Researcher: The binder covers a stretch of helices and an exposed strand edge, greasy in the middle with charges around the rim. The target is a bacterial protein with an F1/V1/A1 ATPase nucleotide-binding domain.

Target sequence: MICIYVAIGQKESTVRGVVETLRKHGALDYTIVVTASASQPAPLLYLAPYAGVTMGEEFMYNGKHVLVVYDDLSKQAAAYRELSLLLRRPPGREAFPGDVFYLHSRLLERAAKLDDEKGVLSQHCLS

Starting 64-residue minibinder: MSDSRVIDIEPMVQRVADAKRNGEPPDPSDLRIAARAGRDLEAVGGLPSDSPLDIAIAFARLLR

Co-folded model of the target and the binder:
């Protein structure tokens, strides 16, 4: 099993704490931490879930069972709205506009379970 | 953080920007990440996008 933990807009000290907890439990042997820190610009926070799921798909196609964990997609949603302004797009409506729901639906739609010849990818969102 | 289990995505975007400036093809794994993110951005926003490479370059420009 491969676990991919995506830290979106977290402080570096928080990410270090997650890494140390994983190390203490021996989980770093099968866990990759993908991070875009709170100090980084919005395009990086928007991209972080896609880096995580794309890496997960590579392991899945190599026959691994993969769990991708997002902590958390609300920070990606905020980054998406900032990115939309930089691209001169009209922002969606306030609080969880329909375009954000479609964005997250598209990210998560590719959870796949394959038979003995291929892997499985599962996704989980923290809040 | 120097642990090989921890991946910061900023170098990935910088690699794509550098490849474009040098007239070189970007690493395919980096491009797949940007292309998936870019397709979802286009689908939700309704803006056309012609290629994954152009999307990756747009992200690199926004980081400057």

Modeller: All structures and outcomes here are computed, and none comes from experiment. Each mutant is built on the running best and compared with it, and mutated positions are always the binder's.

Researcher: Does a mutant with D to E at position 3, E to T at 42 and A to V at 43 gain or lose affinity?

Modeller: It loses predicted affinity. Binder D3 forms a salt bridge with target R23, binder A43 rests against target R106, and position 42 has no stable partner. The mutant cannot be placed reliably, so the cause is unclear. The starting design stays.

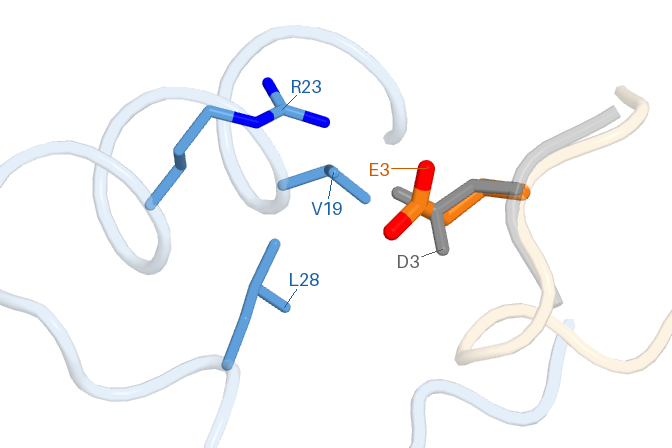
D to E at position 3 near target V19, R23 and L28, with the old side chain gray, the new one orange and target residues blue. Here and below, any dashes link polar atoms that lie close in one sampled model; the text follows the consensus of the predictions, so the two can differ.

Researcher: Would D to S at position 3, I to F at 7 and I to L at 33 leave binding unaffected?

Modeller: No, predicted binding drops, and the mutant's placement is uncertain. Serine cannot keep the salt bridge to target R23. Binder I7 sits on a strand, against target I32 and M55, while binder I33 meets target Y50, A51 and T54. Reshaping either could spoil a close fit. None is kept.

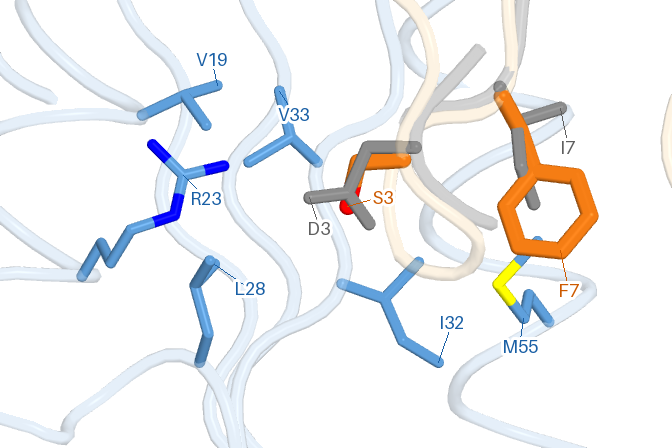
I to F at position 7 and D to S at 3, with target R23, I32, V33 and M55.

Researcher: With D to E at position 8, I to M at 9 and S to V at 29, should it keep, gain or lose binding?

Modeller: It is predicted to gain, and all three carry forward. At the start of the first helix, binder M9 retains target L44, L47 and A48 and trades A36 for V34 and A51. Binder V29 newly leans on target E58. The added nonpolar contact may outweigh the hydrogen bonds to target Q40 lost from binder positions 8 and 10.

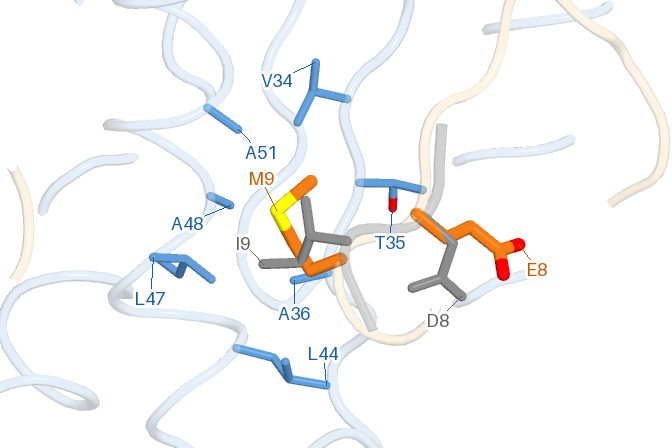
I to M at position 9 and D to E at 8, with target V34, T35, L44, L47, A48 and A51.

Researcher: Say whether R to F at position 36, A to F at 43 and V to F at 44 hurt or help.

Modeller: They hurt badly in the prediction, leaving no trustworthy complex. Binder R36 loses the charge that pairs with target E57. In the loop, binder A43 lies against target R106 and binder V44 against target Y80, Y102 and L103, where rigid rings may not fit. The running best stands.

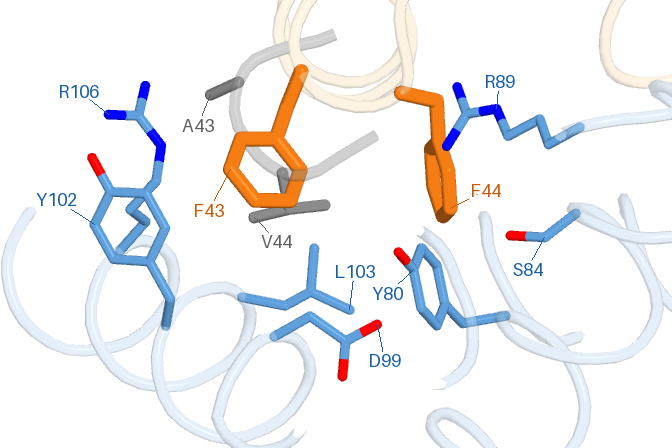
V to F at position 44 and A to F at 43, with target Y80, Y102, L103 and R106.

Researcher: What happens to affinity with V to I at position 6, E to R at 10 and L to V at 47?

Modeller: Modelled affinity rises, and this becomes the running best. Binder R10 hydrogen-bonds to target Q40 while still covering L44. Binder I6 settles against target V19, which valine only grazes. Position 47 gives up faint contact with target L87 and R89, and binder positions 41, 43 and 44 lose some contact too. No mutation can be credited alone.

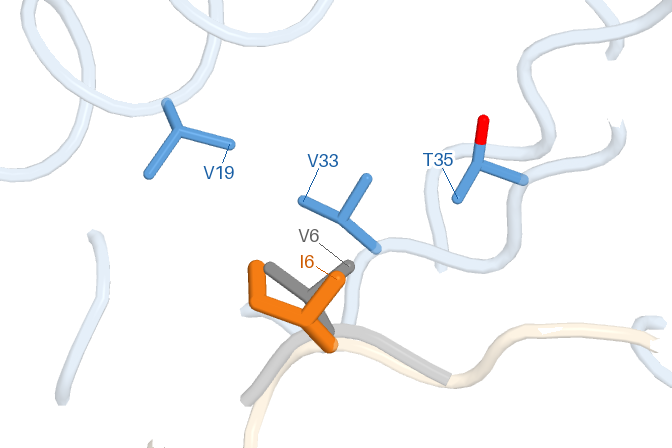
V to I at position 6, with target V19, V33 and T35.

Researcher: Is binding unchanged by R to N at position 5, V to R at 44 and L to I at 63?

Modeller: No, it is predicted to rise, so all three stay. Binder V44 only skims target Y80, whereas arginine forms a salt bridge with target D99 and a backbone hydrogen bond to R89, despite the like charge. Binder N5 keeps the strand pairing with target V33 and bonds to the backbone of L28 and T31. Binder I63 covers target P41, P43 and L44, as leucine does. The new polar links plausibly contribute.

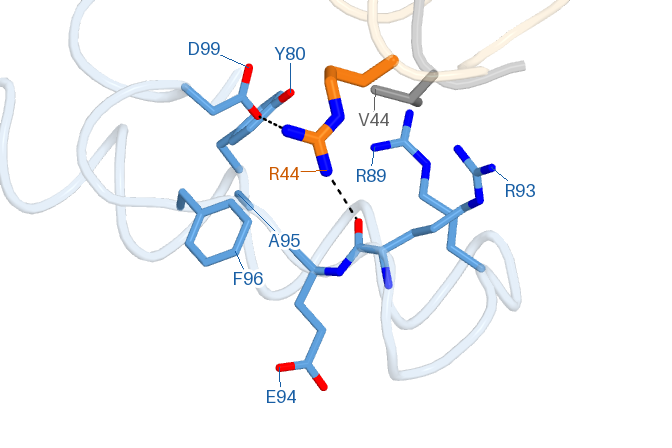
V to R at position 44, with target Y80, R89 and D99.

Researcher: What is expected from A to W at position 37, R to E at 39 and G to Q at 45?

Modeller: A large predicted loss, with no dependable binding geometry. Binder A37 sits against target Y46 and Y50, probably leaving little room for tryptophan. Binder R39 has no lasting contact, and the backbone of binder G45 bonds to target R89. Crowding at 37 is a reasonable but unproven guess. The mutant is dropped.

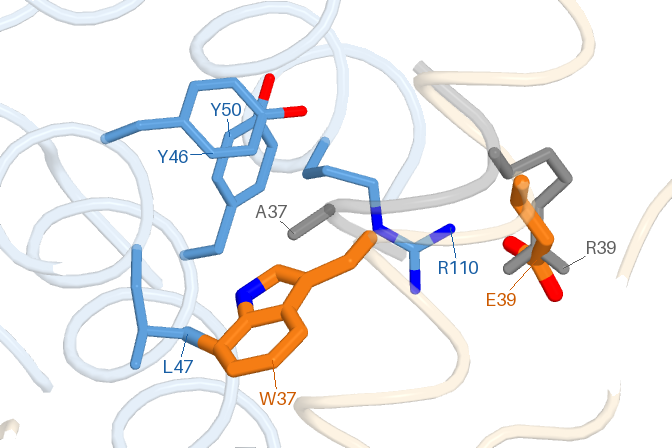
A to W at position 37 and R to E at 39, with target Y46, Y50 and R110.

Researcher: Does G to L at position 45, alone, hurt or help?

Modeller: It helps predicted binding and is kept. Leucine brushes target L87, while the backbone bonds from binder positions 44 and 45 to target R89 disappear. The loop may settle better this way, but such light contact does not really explain the gain.

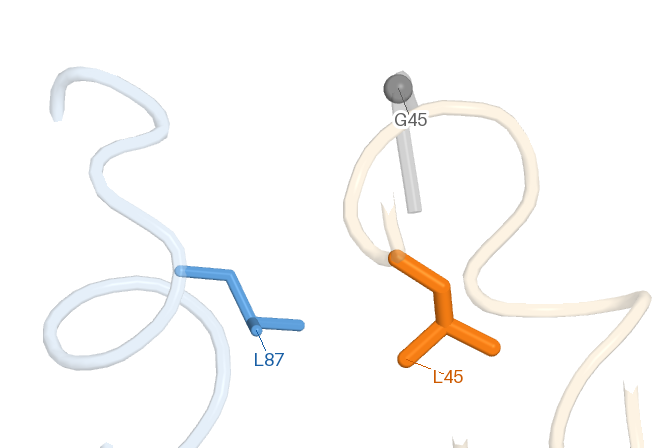
G to L at position 45, beside target L87.

Researcher: Does I to L at position 33, by itself, gain or lose affinity?

Modeller: It loses a great deal of predicted affinity, and no convincing complex emerges. From the second helix, binder I33 fits against target L47, Y50, A51 and T54. Leucine is equally large and greasy but branches farther from the backbone, so shape seems to matter. This mutation may also account for the earlier loss that includes it. Isoleucine stays.

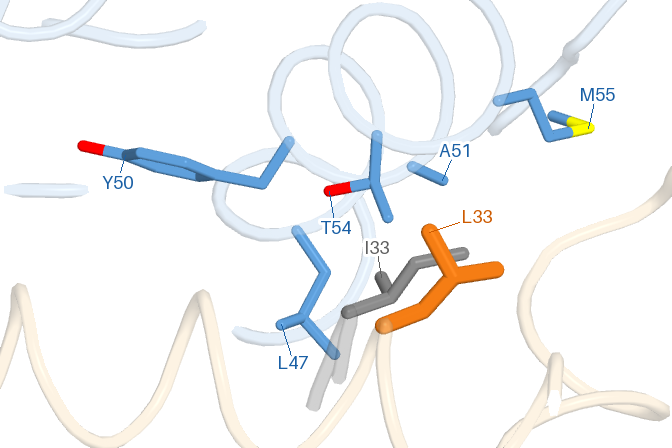
I to L at position 33, with target L47, Y50, A51, T54 and M55.

Researcher: Would reverting I to V at position 6 leave binding unaffected?

Modeller: Yes, essentially unaffected in the prediction. Firm contact with target V19 gives way to glancing contact with V19, V33 and T35. The extra methyl group seems to matter little, hinting that the earlier gain owes more to position 10 or 47. The running best retains isoleucine.

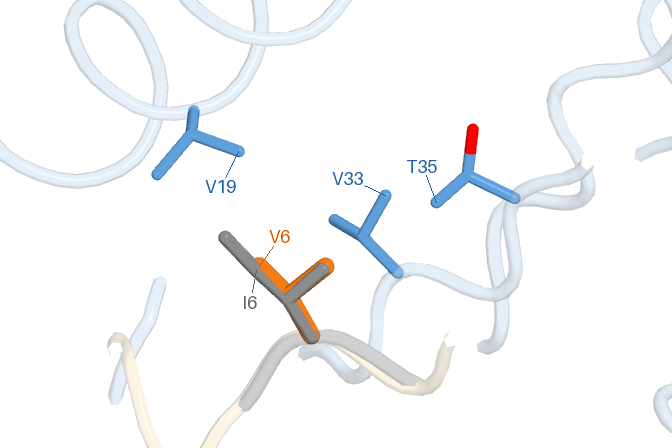
I to V at position 6, with target V19, V33 and T35.

Researcher: With M to Y at position 9, A to V at 37 and R to D at 44, is binding kept, gained or lost?

Modeller: Likely lost, by a wide computed margin, and the placement is unreliable. Flexible binder M9 fills a pocket of target V34, A36, L44, L47, A48 and A51, which may reject a rigid, polar ring. Valine adds bulk against target Y46 and Y50. Binder R44, now bonded to target Y80, gives way to a shorter residue of opposite charge. Any could be responsible, and none is kept.

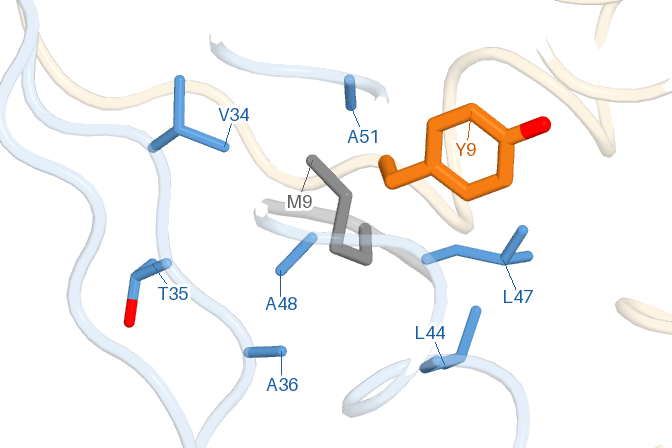
M to Y at position 9, with target V34, A36, L44, L47, A48 and A51.

Researcher: Say whether M to V at position 1, D to E at 3 and I to Q at 7 hurt or help.

Modeller: The prediction is that they hurt severely, with no credible arrangement on the target. Binder M1 lies on target V15 and R16, and binder D3 pairs with target R23. Binder I7 makes backbone bonds to target V33 and T35, with its side chain against V34 and M55. Polar glutamine may suit that spot poorly, though it is not isolated. The running best is unchanged.

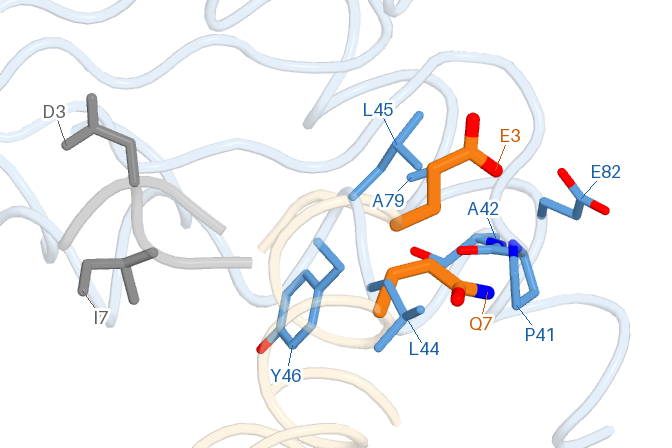
I to Q at position 7 and D to E at 3, with target P41, L44, L45 and Y46, the designs superimposed.

Researcher: Does affinity rise or fall with A to Y at position 34, F to W at 59 and L to Y at 62?

Modeller: Predicted affinity falls steeply, so they are discarded. Binder Y34 presses more firmly on target L47. On the third helix, binder W59 keeps target Y46 and L47 but trades P43 for L83, and binder Y62 adds target L86. Binder M9 loses target V34. The larger rings may shift the fit, but the contacts do not explain so large a loss.

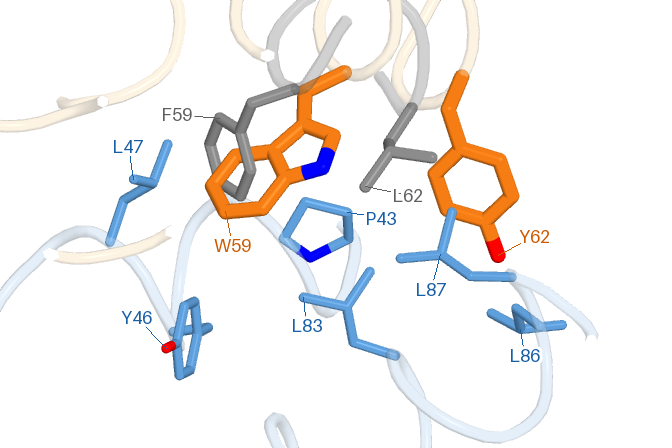
F to W at position 59 and L to Y at 62, with target P43, Y46, L47, L83 and L86.

Researcher: Is it true that D to N at position 40 makes no difference?

Modeller: No, modelled binding drops. Binder D40 hydrogen-bonds to target Y50 and forms a salt bridge with R106. Asparagine, nearly identical in shape, hydrogen-bonds to both but is neutral, which suggests the charge matters. Aspartate stays.

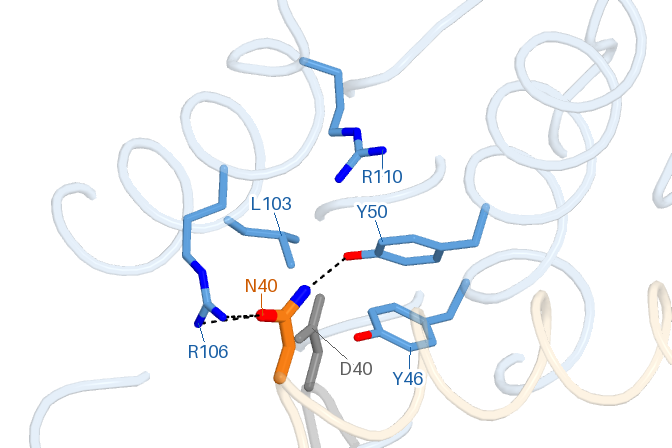
D to N at position 40, with target Y50, L103, R106 and R110.

Researcher: What should M to L at position 1, M to Y at 12 and D to Y at 40 do to binding?

Modeller: It is expected to fall sharply. Binder Y40 reaches target Y80, Y102, L103 and R106, but sacrifices the salt bridge and the bond to target Y50. Binder position 12 loses target L47, and position 1 loses target V15. The result is consistent with needing charge at 40, though the other mutations may contribute. All are dropped.

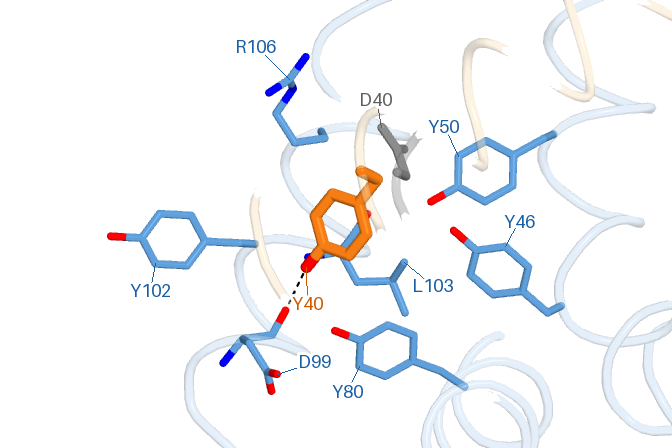
D to Y at position 40, with target Y50, Y80, Y102, L103 and R106.

Researcher: Does A to F at position 34 hurt or help?

Modeller: It helps in the prediction and becomes the running best. Alanine scarcely reaches target L47, whereas phenylalanine rests against it, probably burying more greasy surface. Elsewhere, binder R44 gains a hydrogen bond to target S84, and binder R32 loses one to the backbone of target T54. So a ring fits here, and the earlier loss with tyrosine may stem from its hydroxyl or the accompanying mutations.

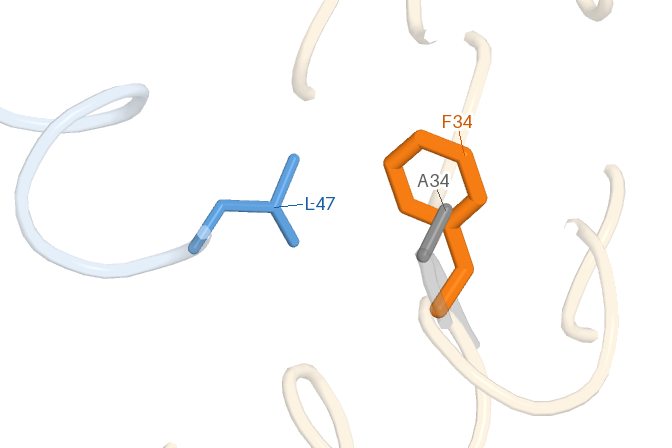
A to F at position 34, beside target L47.

Researcher: Do S to P at position 4, R to L at 36 and A to L at 58 gain or lose affinity?

Modeller: Neither; predicted affinity is about conserved. Binder L36 keeps target Y50 and R110, losing the links to E57 and T54 but also the like-charge proximity to R110. Binder L58 picks up target L87, and position 4 stays out of contact. Gains and losses may cancel. The running best stays.

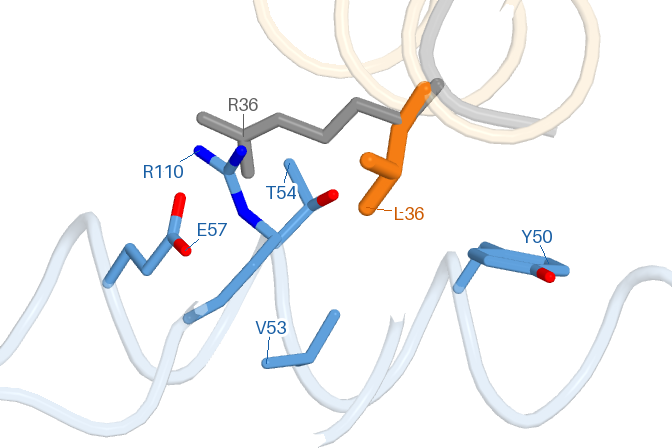
R to L at position 36, with target Y50, T54, E57 and R110.

Researcher: Which design is best overall, and what does this target want?

Modeller: The mutant that adds F34, with a confidently modelled interface and far better predicted binding than the start.

Final sequence: MSDSNIIEMRPMVQRVADAKRNGEPPDPVDLRIFARAGRDLEARLGVPSDSPLDIAIAFARLIR

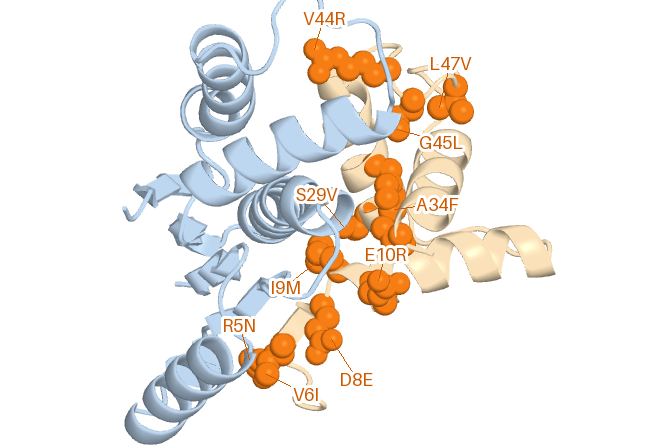
The final complex, target pale blue and binder pale orange, with side chains that differ from the start as orange spheres.

Modeller: The predictions favor a closely fitted nonpolar core around target L44, L47, Y50 and A51, with flexible methionine at binder position 9, isoleucine at 33, phenylalanine at 34 and small alanine at 37. Binder N5 and I7 pair with the target's strand, while binder F59, L62 and I63 cover the patch around target P43.

At the rim, they favor a negative charge at binder position 40, facing target R106, and leucine at 45. Arginines at 10 and 44 supply hydrogen bonds, though both arrive with other mutations. Position 6 takes valine or isoleucine, and the charge at 36 appears negotiable.

The clearest things to avoid are leucine at 33 and a neutral residue at 40. Extra bulk at 37, 43, 59 or 62, tyrosine at 9 and replacing D3 or I7 also accompany predicted losses, but only in combinations, so those warnings are less certain.